Researcher: The target is molybdopterin synthase subunit MoaD: MTKIHIPTPLRQYTGKQADVQVKGGTVGDALSDLTVKHPDLRRHLYTEEGKLRSFVNVYLNDDDVRYLQKEATAIKDGDSISIVPSIAGGGN
The starting antibody Fv is: VH: QVQLVQSGAEVKKPGASVKVSCKASGYTSTNSYIHWVRQAPGQGLEWMGYIIIRYGGTSYHQNFKDRVTMTRDTSISTAYMELSRLRSDDTAVYYCARYIIDVRTDEYSVIWGQGTTVTVSS VL: DIVMSQSPSSLSASVGDRVTITCKSSQSLFSPLFGINLLAWYQQKPGKSPKLLIYWASTRASGVPDRFSGSGSGTDFTLTISSLQPEDFATYYCQQQYKGITFGQGTKLEIK

Modelled complex:
């Protein structure tokens, strides 16, 4: 099981939980499992086309997944995933 | 405790380049975004871009992307900003800043370097 | 770039006064994703680096006195100092983080 840390502004959609236990082999799988468990989060993380929104920054432990394999980044038991708002326009 | 210490003042001629350093001291960083912001005399703040020290990834503001290069040396926790083809309107104080979000508490903080004055005169 | 316009450009006030500074952005800074506005306020004293006061429009940074508060949403934002102190003499900047970074032009606060 992997833990996803939910930023304070989004906790209204996870029953006030700061951390949600999820499963999956990749960051993408874990985020998908999160939105299955808490469907009201989906529109905040994904576009209608199913893409992760560009203002969503995702960290695997201390690493920004944009500099790894993005949603395809592998995860293992005991990993932590963090969802944070974009800093300084996070994109190019 | 945590400080960003920048290199000293520089005087340059038009057409030259300047390289400003920004060293994180008193803190061991694992993953830091170092932003660069400049301020011309009597003017406001202008964002130039950032570098991620651990990975070397950069993002440059469009106005600077053809003249700025940001690099780092992870062994000494130091970021660098080099601006080339200097003009007189590049005269400014250049700041580095570290934006930090504590992912457990959502606490947001910004640590600024002391600034580096760069004077470009003919 | 998102243009940030501050008002007033300068202002004089006495110790103990309530001071209000406004900031208007050329487009909304509200993120429906997180339910937050990507707007920050900075204080800068002459010869010093800027200091973060408020982030996400209304959240006070650690160590910032509670006389500083931020409010607003979308395109219109306000920094309020509820009881001005001598050490609050400075220039104040708003900053957007929605699309890149842009600062307002600054508001110089002088003590009468």
């Amino acid at each position: 099981m992997t833990k996803i840390h939910i930023p304070t502004p989004l906790r209204q959609y996870t029953g006030k939980q700061a951390d949600v236990q999820v499963k999956g082999g990749t960051v993408g799988d874990a985020l998908s499992d999160l939105t299955v468990k808490h469907p009201d989060l989906r529109r905040h993380l994904y576009t209608e086309e199913g893409k992760l929104r560009s203002f969503v920054n995702v960290y695997l432990n201390d690493d920004d997944v944009r500099y790894l394999q993005k949603e395809a980044t592998a995860i293992k038991d005991g990993d932590s995933i963090s969802i944070v708002p974009s800093i300084a326009g996070g994109g190019n | 405790q945590v400080q960003l210490v920048q290199s000293g003042a520089e005087v340059k001629k038009p057409g030259a380049s300047v390289k400003v350093s920004c060293k994180a001291s008193g803190y061991t960083s694992t993953n830091s975004y170092i932003h660069w912001v400049r301020q011309a005399p009597g003017q406001g703040l202008e964002w130039m871009g950032y570098i991620i020290i651990r990975y070397g990834g950069t993002s440059y503001h469009q106005n600077f992307k053809d003249r700025v290069t940001m690099t780092r040396d992870t062994s000494i926790s130091t970021a660098y900003m080099e601006l080339s083809r200097l003009r007189s309107d590049d005269t400014a104080v250049y700041y580095c800043a570290r934006y930090i979000i504590d992912v457990r508490t959502d606490e947001y903080s910004v640590i600024w370097g002391q600034g580096t004055t760069v004077t470009v005169s003919s | 770039d998102i243009v940030m316009s501050q008002s007033p450009s300068s202002l004089s006030a006495s110790v103990g006064d309530r001071v209000t500074i406004t900031c208007k952005s050329s487009q909304s800074l509200f993120s429906p994703l997180f339910g937050i506005n990507l707007l920050a306020w900075y204080q800068q004293k002459p010869g010093k680096s800027p200091k973060l006061l408020i982030y996400w429009a209304s959240t006070r940074a650690s160590g910032v006195p509670d006389r500083f508060s931020g409010s607003g949403s979308g395109t219109d934002f306000t920094l309020t100092i509820s009881s001005l102190q001598p050490e609050d003499f400075a220039t104040y900047y708003c900053q957007q983080q929605y699309k890149g970074i842009t600062f307002g032009q600054g508001t110089k606060l002088e003590i009468k």

Modeller: All structures and binding outcomes here are computed, and none has been measured.

Researcher: Numbering sequentially along each chain, would binding get stronger with threonine in place of heavy Asp106, in CDR-H3?

Modeller: The starting design, our template, has no reliable pose, so the aspartate's contacts are unknown. Predicted binding stays about the same, and the pose remains uncertain.

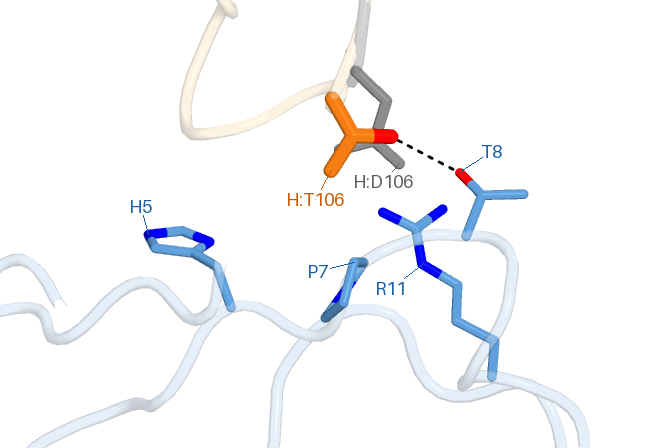
Threonine (orange) in place of heavy Asp106 (gray), with target His5, Pro7, Thr8 and Arg11 (blue). Dashes in these pictures mark polar contacts in a single prediction; the text goes by what most predictions agree on, which may be fewer bonds.

Researcher: Is the interaction reinforced by leucine in place of heavy Gly57, in CDR-H2, plus arginine in place of heavy Ile101, in CDR-H3?

Modeller: No, it is predicted to be undermined. Neither design docks convincingly, so contacts cannot explain why, and neither replacement can be blamed alone.

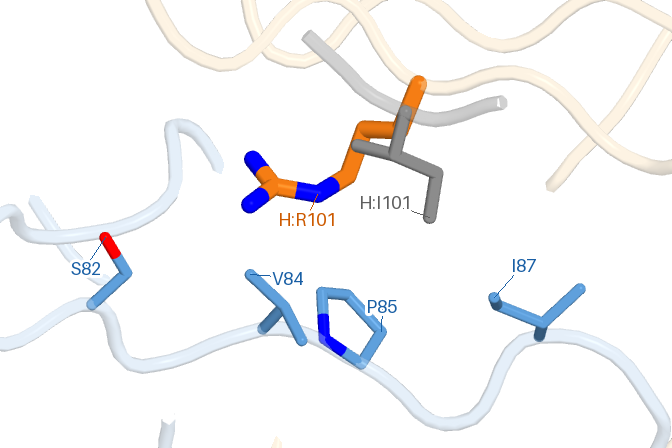
Arginine in place of heavy Ile101, with target Val84, Pro85 and Ile87.

Researcher: How does predicted affinity change with arginine in place of heavy Thr30, in CDR-H1?

Modeller: It holds steady. There are still no dependable contacts to interpret, and the template stays.

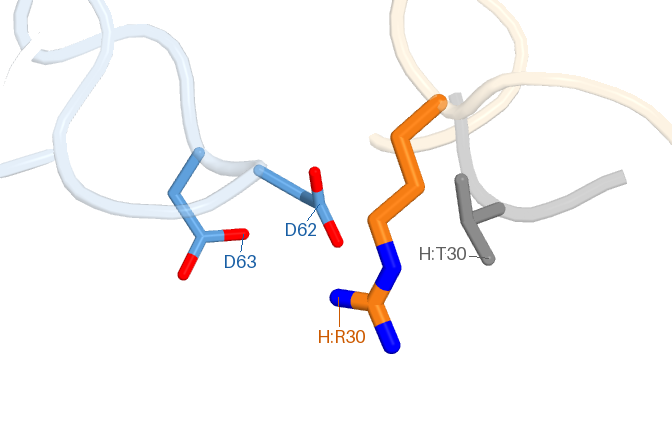
Arginine in place of heavy Thr30, the old binder overlaid on the new pose, with target Asp62 and Asp63.

Researcher: Does threonine in place of light Ile36, in CDR-L1, with arginine in place of light Ile101, in CDR-L3, reduce affinity?

Modeller: Yes, computed affinity decreases. Both replacements trade a hydrophobic side chain for a polar one, but without a settled pose the cause stays open.

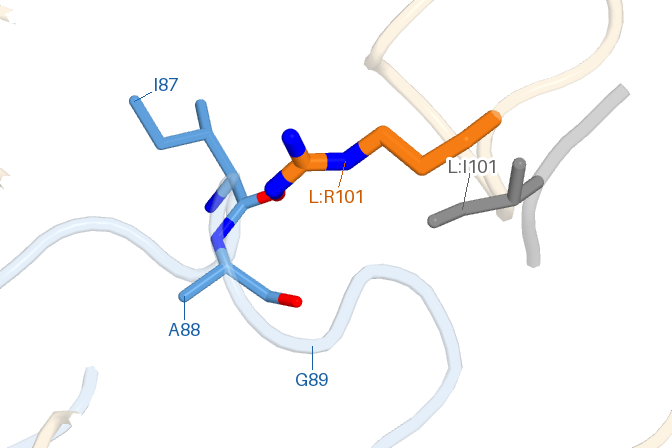
Arginine in place of light Ile101, with target Ile87, Ala88 and Gly89.

Researcher: Take glutamine in place of heavy Tyr33, in CDR-H1, and aspartate in place of light Ser31, in CDR-L1. Does this design retain, exceed or fall short of the template's binding?

Modeller: It exceeds it in the predictions and becomes the template. A credible pose appears, with heavy Gln33 grazing target Ile87 and Ala88, and light Asp31 grazing target Phe55. Such faint contacts hardly explain the gain, which belongs to the pair together.

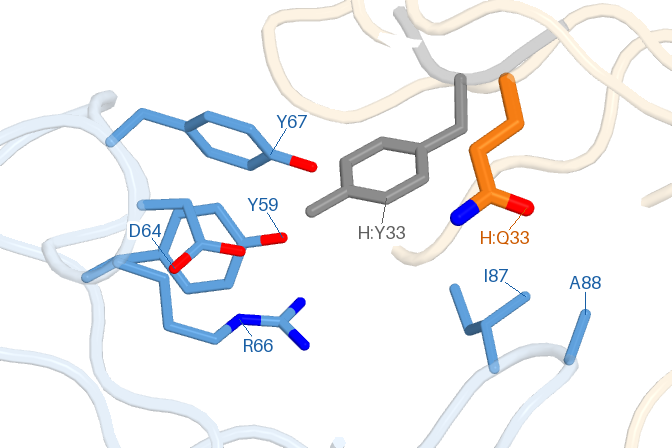
Glutamine in place of heavy Tyr33, with target Tyr59, Tyr67, Ile87 and Ala88.

Researcher: Heavy Asn31, in CDR-H1, brushes target Tyr59, while light Phe34, in CDR-L1, rests against target Pro7, Pro9, Leu10, Ile83 and Pro85. With tyrosine in place of that asparagine and glycine in place of that phenylalanine, does the binder hold on differently?

Modeller: Yes, it is predicted to hold less well, and the pose becomes uncertain again. Removing a ring from a hydrophobic patch is a plausible cause, though the tyrosine may contribute.

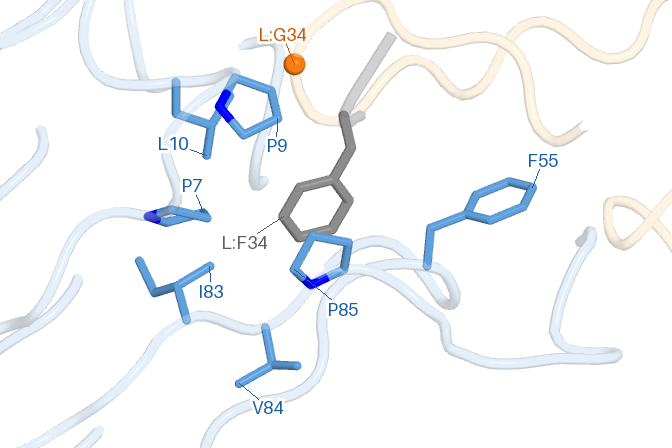
Glycine in place of light Phe34, with target Pro7, Pro9, Leu10, Ile83 and Pro85.

Researcher: Heavy Tyr55, in CDR-H2, hydrogen-bonds to target Asp63 and the Asp64 backbone, and lies against target Asp64 and Tyr67. Would arginine in its place strengthen binding?

Modeller: No, modelled binding weakens instead, with no trustworthy pose. Although arginine complements the nearby acids, this template may depend on the tyrosine's packing and hydrogen bonds.

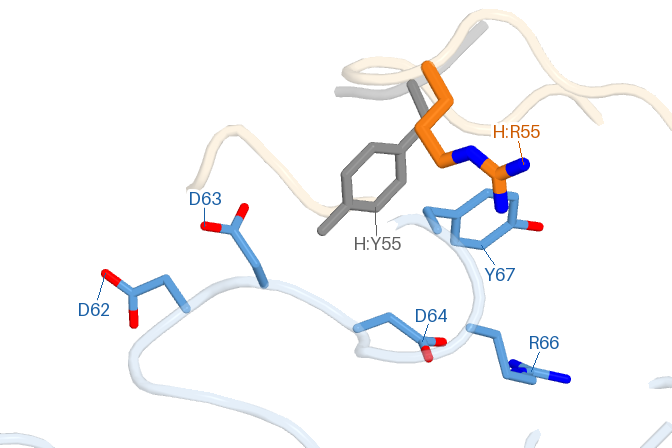
Arginine in place of heavy Tyr55, overlaid on the earlier pose, with target Asp63, Asp64 and Tyr67.

Researcher: Light Leu33, in CDR-L1, sits against target His44, Phe55 and Val56. Is serine in its place likely to reinforce the interaction?

Modeller: Yes, the predicted gain is large, and this becomes the template. Light Ser33 and Pro32 each form a backbone-mediated hydrogen bond with target His44. Farther away, heavy Arg104 gains one with target His5, and heavy Gln33 settles against target Ile87. The smaller side chain may let the loop, and thus the whole binder, seat better.

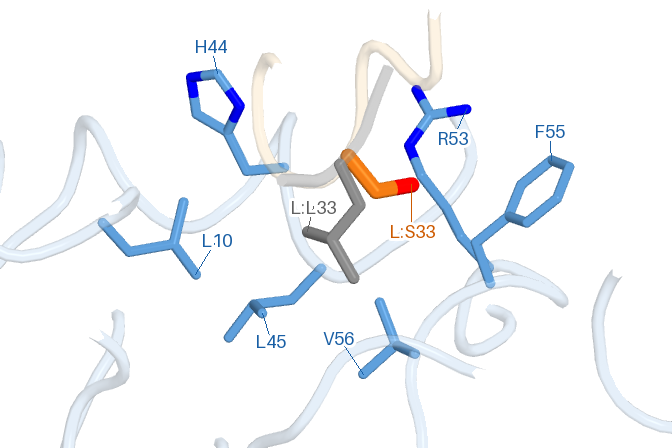
Serine in place of light Leu33, with target His44, Phe55 and Val56.

Researcher: Light Gln97, in CDR-L3, just reaches target Ala88 and Gly89. What happens to affinity with methionine in its place?

Modeller: Predicted affinity holds steady, so glutamine stays. Methionine makes the same marginal contacts, suggesting that the side-chain amide adds little.

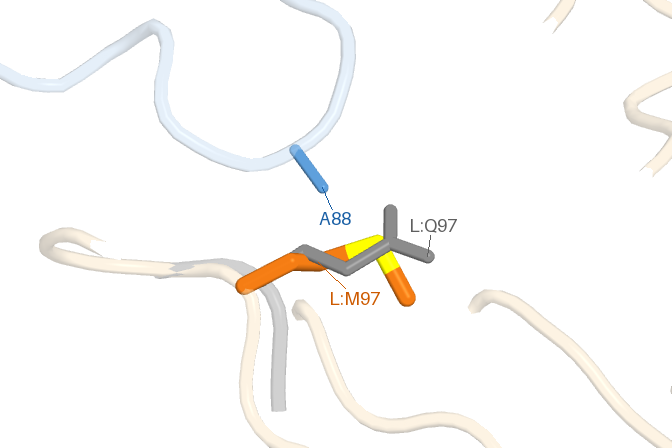
Methionine in place of light Gln97, with target Ala88.

Researcher: Next door, light Tyr98 leans on target Phe55. Does phenylalanine in its place reduce affinity?

Modeller: No, computed affinity seems steady, and the template is unchanged. The ring still meets target Phe55, so the hydroxyl looks dispensable. Added packing and a hydrogen bond between backbones at target Gly91 bring no clear benefit.

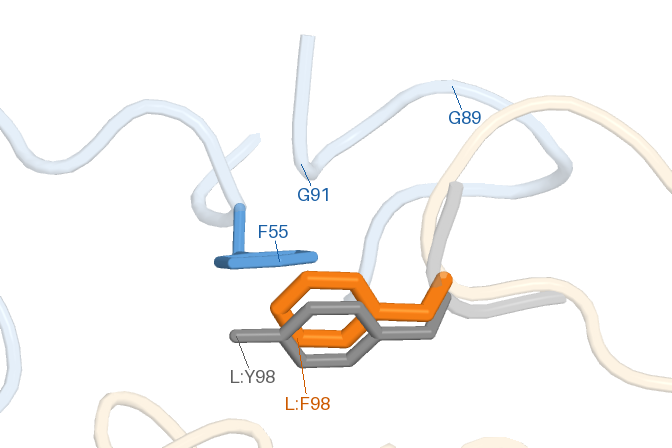
Phenylalanine in place of light Tyr98, with target Phe55, Gly89 and Gly91.

Researcher: Light Phe34 now nestles among target Pro7, Leu10, Val56, Ile83, Val84 and Pro85. How does valine in its place compare with the template?

Modeller: Its predicted binding falls far short. Valine keeps only target Pro85. Light Ser33 also loses its bond to target His44, light Ile36 its packing on target Pro85, and heavy Gln33 its packing on target Ile87. Valine is hydrophobic but probably too small to fill this patch and support neighbouring contacts.

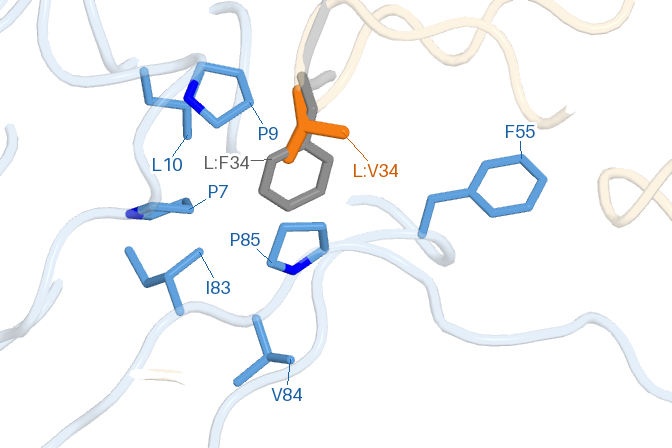
Valine in place of light Phe34, with target Pro7, Leu10, Ile83, Val84 and Pro85.

Researcher: Heavy Arg104, in CDR-H3, has that backbone-mediated bond with target His5. With glutamine in its place, does the binder hold on differently?

Modeller: Not really; the predicted hold is as before, and arginine stays. Glutamine only skims target His5, while heavy Asn31 gains a hydrogen bond to the backbone of target Asp62, perhaps compensating.

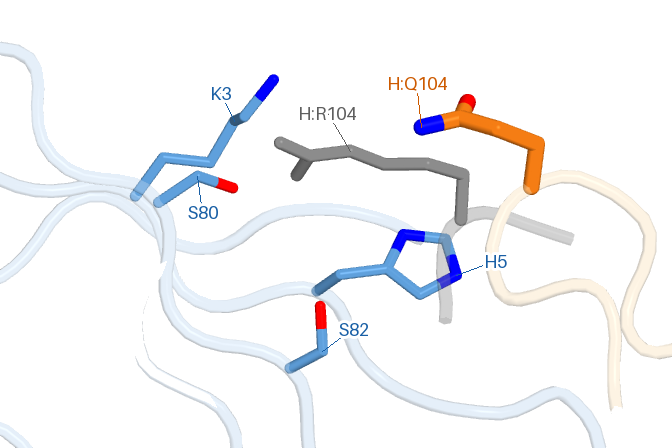
Glutamine in place of heavy Arg104, with target Lys3, His5 and Ser82.

Researcher: Would binding get stronger with threonine in place of light Phe34, the ring in the target's hydrophobic patch?

Modeller: No, it is predicted to weaken greatly. Threonine merely brushes target Pro9 and Leu10, and heavy Arg104 loses its bond to target His5. Since nonpolar valine also fares badly, lost bulk is a likelier explanation than polarity alone.

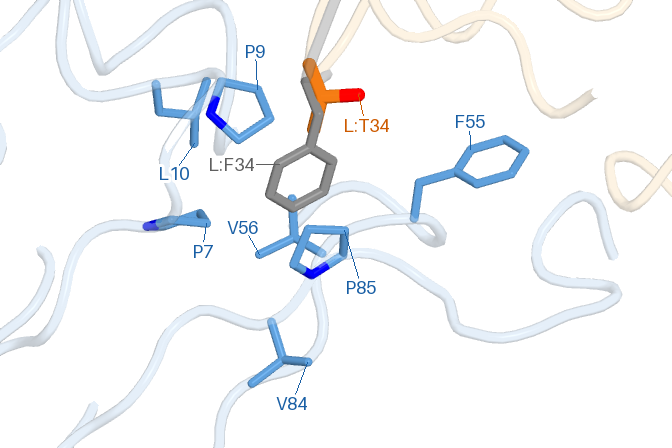
Threonine in place of light Phe34, with target Pro7, Pro9, Leu10 and Pro85.

Researcher: Heavy Asp106 now contacts target Pro7, hydrogen-bonds to the side chain and backbone of target Thr8, and forms a salt bridge with target Arg11. Is the interaction reinforced by glycine in its place?

Modeller: Yes, it is predicted to be reinforced, and glycine joins the template. It only grazes target Pro7, Val84 and Pro85. Heavy Arg104 now packs against target His5 and shifts its backbone-mediated bond to target Arg11, while heavy Asn31 bonds to the backbone of target Asp62. Heavy Gln33 and Val103 lose their packing on target Ile87 and Val84, respectively. Glycine's flexibility may let CDR-H3 settle better, something threonine, neutral in the starting design, would not offer.

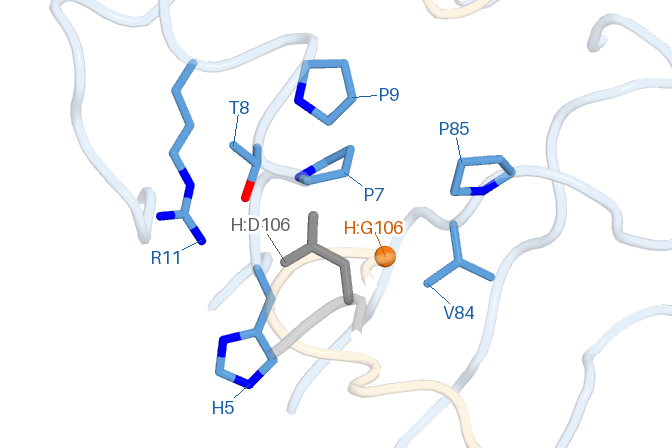
Glycine in place of heavy Asp106, with target Pro7, Thr8, Arg11, Val84 and Pro85.

Researcher: In the same loop, heavy Val103 meets target Ser82 through packing and a backbone-mediated hydrogen bond. How does affinity respond to leucine in its place?

Modeller: Predicted affinity rises, and leucine is carried forward. It keeps the hydrogen bond and lies against target Tyr59, where heavy Asn31 gives up its packing. The extra carbon probably provides the reach to cover that aromatic ring.

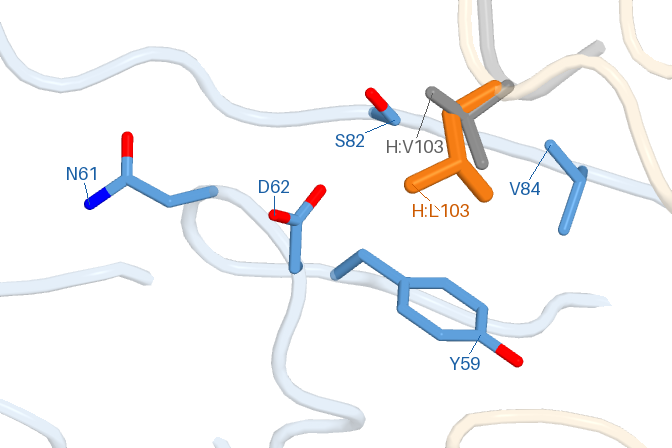
Leucine in place of heavy Val103, with target Tyr59, Ser82 and Val84.

Researcher: Heavy Tyr55 still engages target Asp63, Asp64 and Tyr67. On this template, does arginine in its place reduce affinity?

Modeller: No, modelled affinity seems steady, and tyrosine stays. Arginine forms a salt bridge with target Asp63 and rests on target Tyr67, but loses target Asp64. Better anchoring elsewhere may explain why a previously harmful replacement is now tolerated.

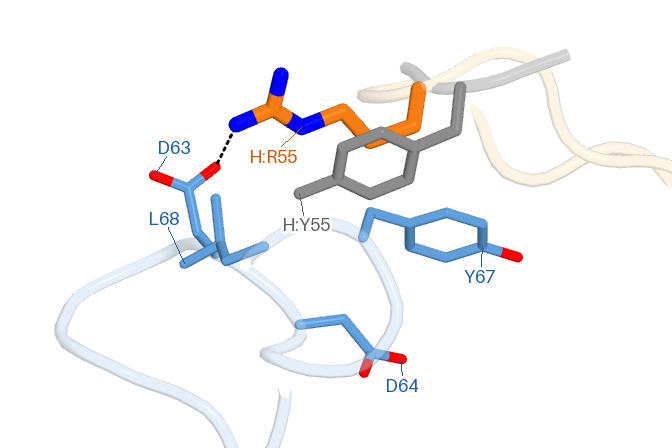
Arginine in place of heavy Tyr55, with target Asp63, Asp64 and Tyr67.

Researcher: Heavy Glu107, in CDR-H3, hydrogen-bonds to target Thr8. Does leucine in its place retain, exceed or fall short of the template's binding?

Modeller: It is predicted to retain it, so the template stands. Leucine finds no lasting target contact, but light Trp56, in CDR-L2, gains packing against target Pro85, possibly offsetting the lost bond.

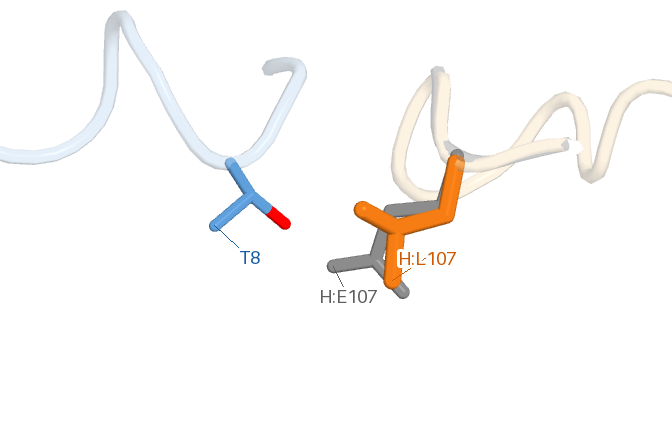
Leucine in place of heavy Glu107, with target Thr8.

Researcher: Which design is best overall?

Modeller: The one carrying heavy Gln33, Leu103 and Gly106 with light Asp31 and Ser33. Its predicted binding is far better than the starting design's, with a confidently modelled interface: VH: QVQLVQSGAEVKKPGASVKVSCKASGYTSTNSQIHWVRQAPGQGLEWMGYIIIRYGGTSYHQNFKDRVTMTRDTSISTAYMELSRLRSDDTAVYYCARYIIDLRTGEYSVIWGQGTTVTVSS VL: DIVMSQSPSSLSASVGDRVTITCKSSQSLFDPSFGINLLAWYQQKPGKSPKLLIYWASTRASGVPDRFSGSGSGTDFTLTISSLQPEDFATYYCQQQYKGITFGQGTKLEIK

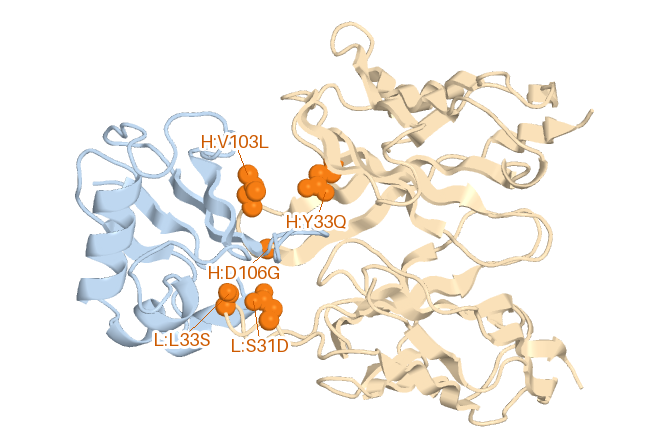
The final complex, with the target pale blue, the binder pale orange and side chains differing from the start as orange spheres.

Researcher: What does this target want from a binder?

Modeller: The predictions favor a large hydrophobic ring at light position 34, against target Pro7, Leu10, Phe55, Val56 and Ile83 through Pro85. Beside it, they favor a small serine at light 33, where the loop bonds to target His44. In CDR-H3, they prefer flexible glycine at heavy 106 and leucine at heavy 103, long enough to reach target Tyr59.

Heavy Arg54 and Tyr55 meet the acidic stretch around target Asp63, heavy Tyr99, Ile101 and Tyr108 surround target Ile87, and light Gln97 and Gly100 pair their backbones with target Ala88, though most of these are not tested individually. Light 97 and 98 and heavy 104 and 107 tolerate the replacements tried.

The predictions argue most clearly against shrinking light Phe34. Arginine at heavy 55 depends on context, and polar replacements for heavy Ile101 or light Ile36 and Ile101 look risky, although that evidence comes only from paired replacements.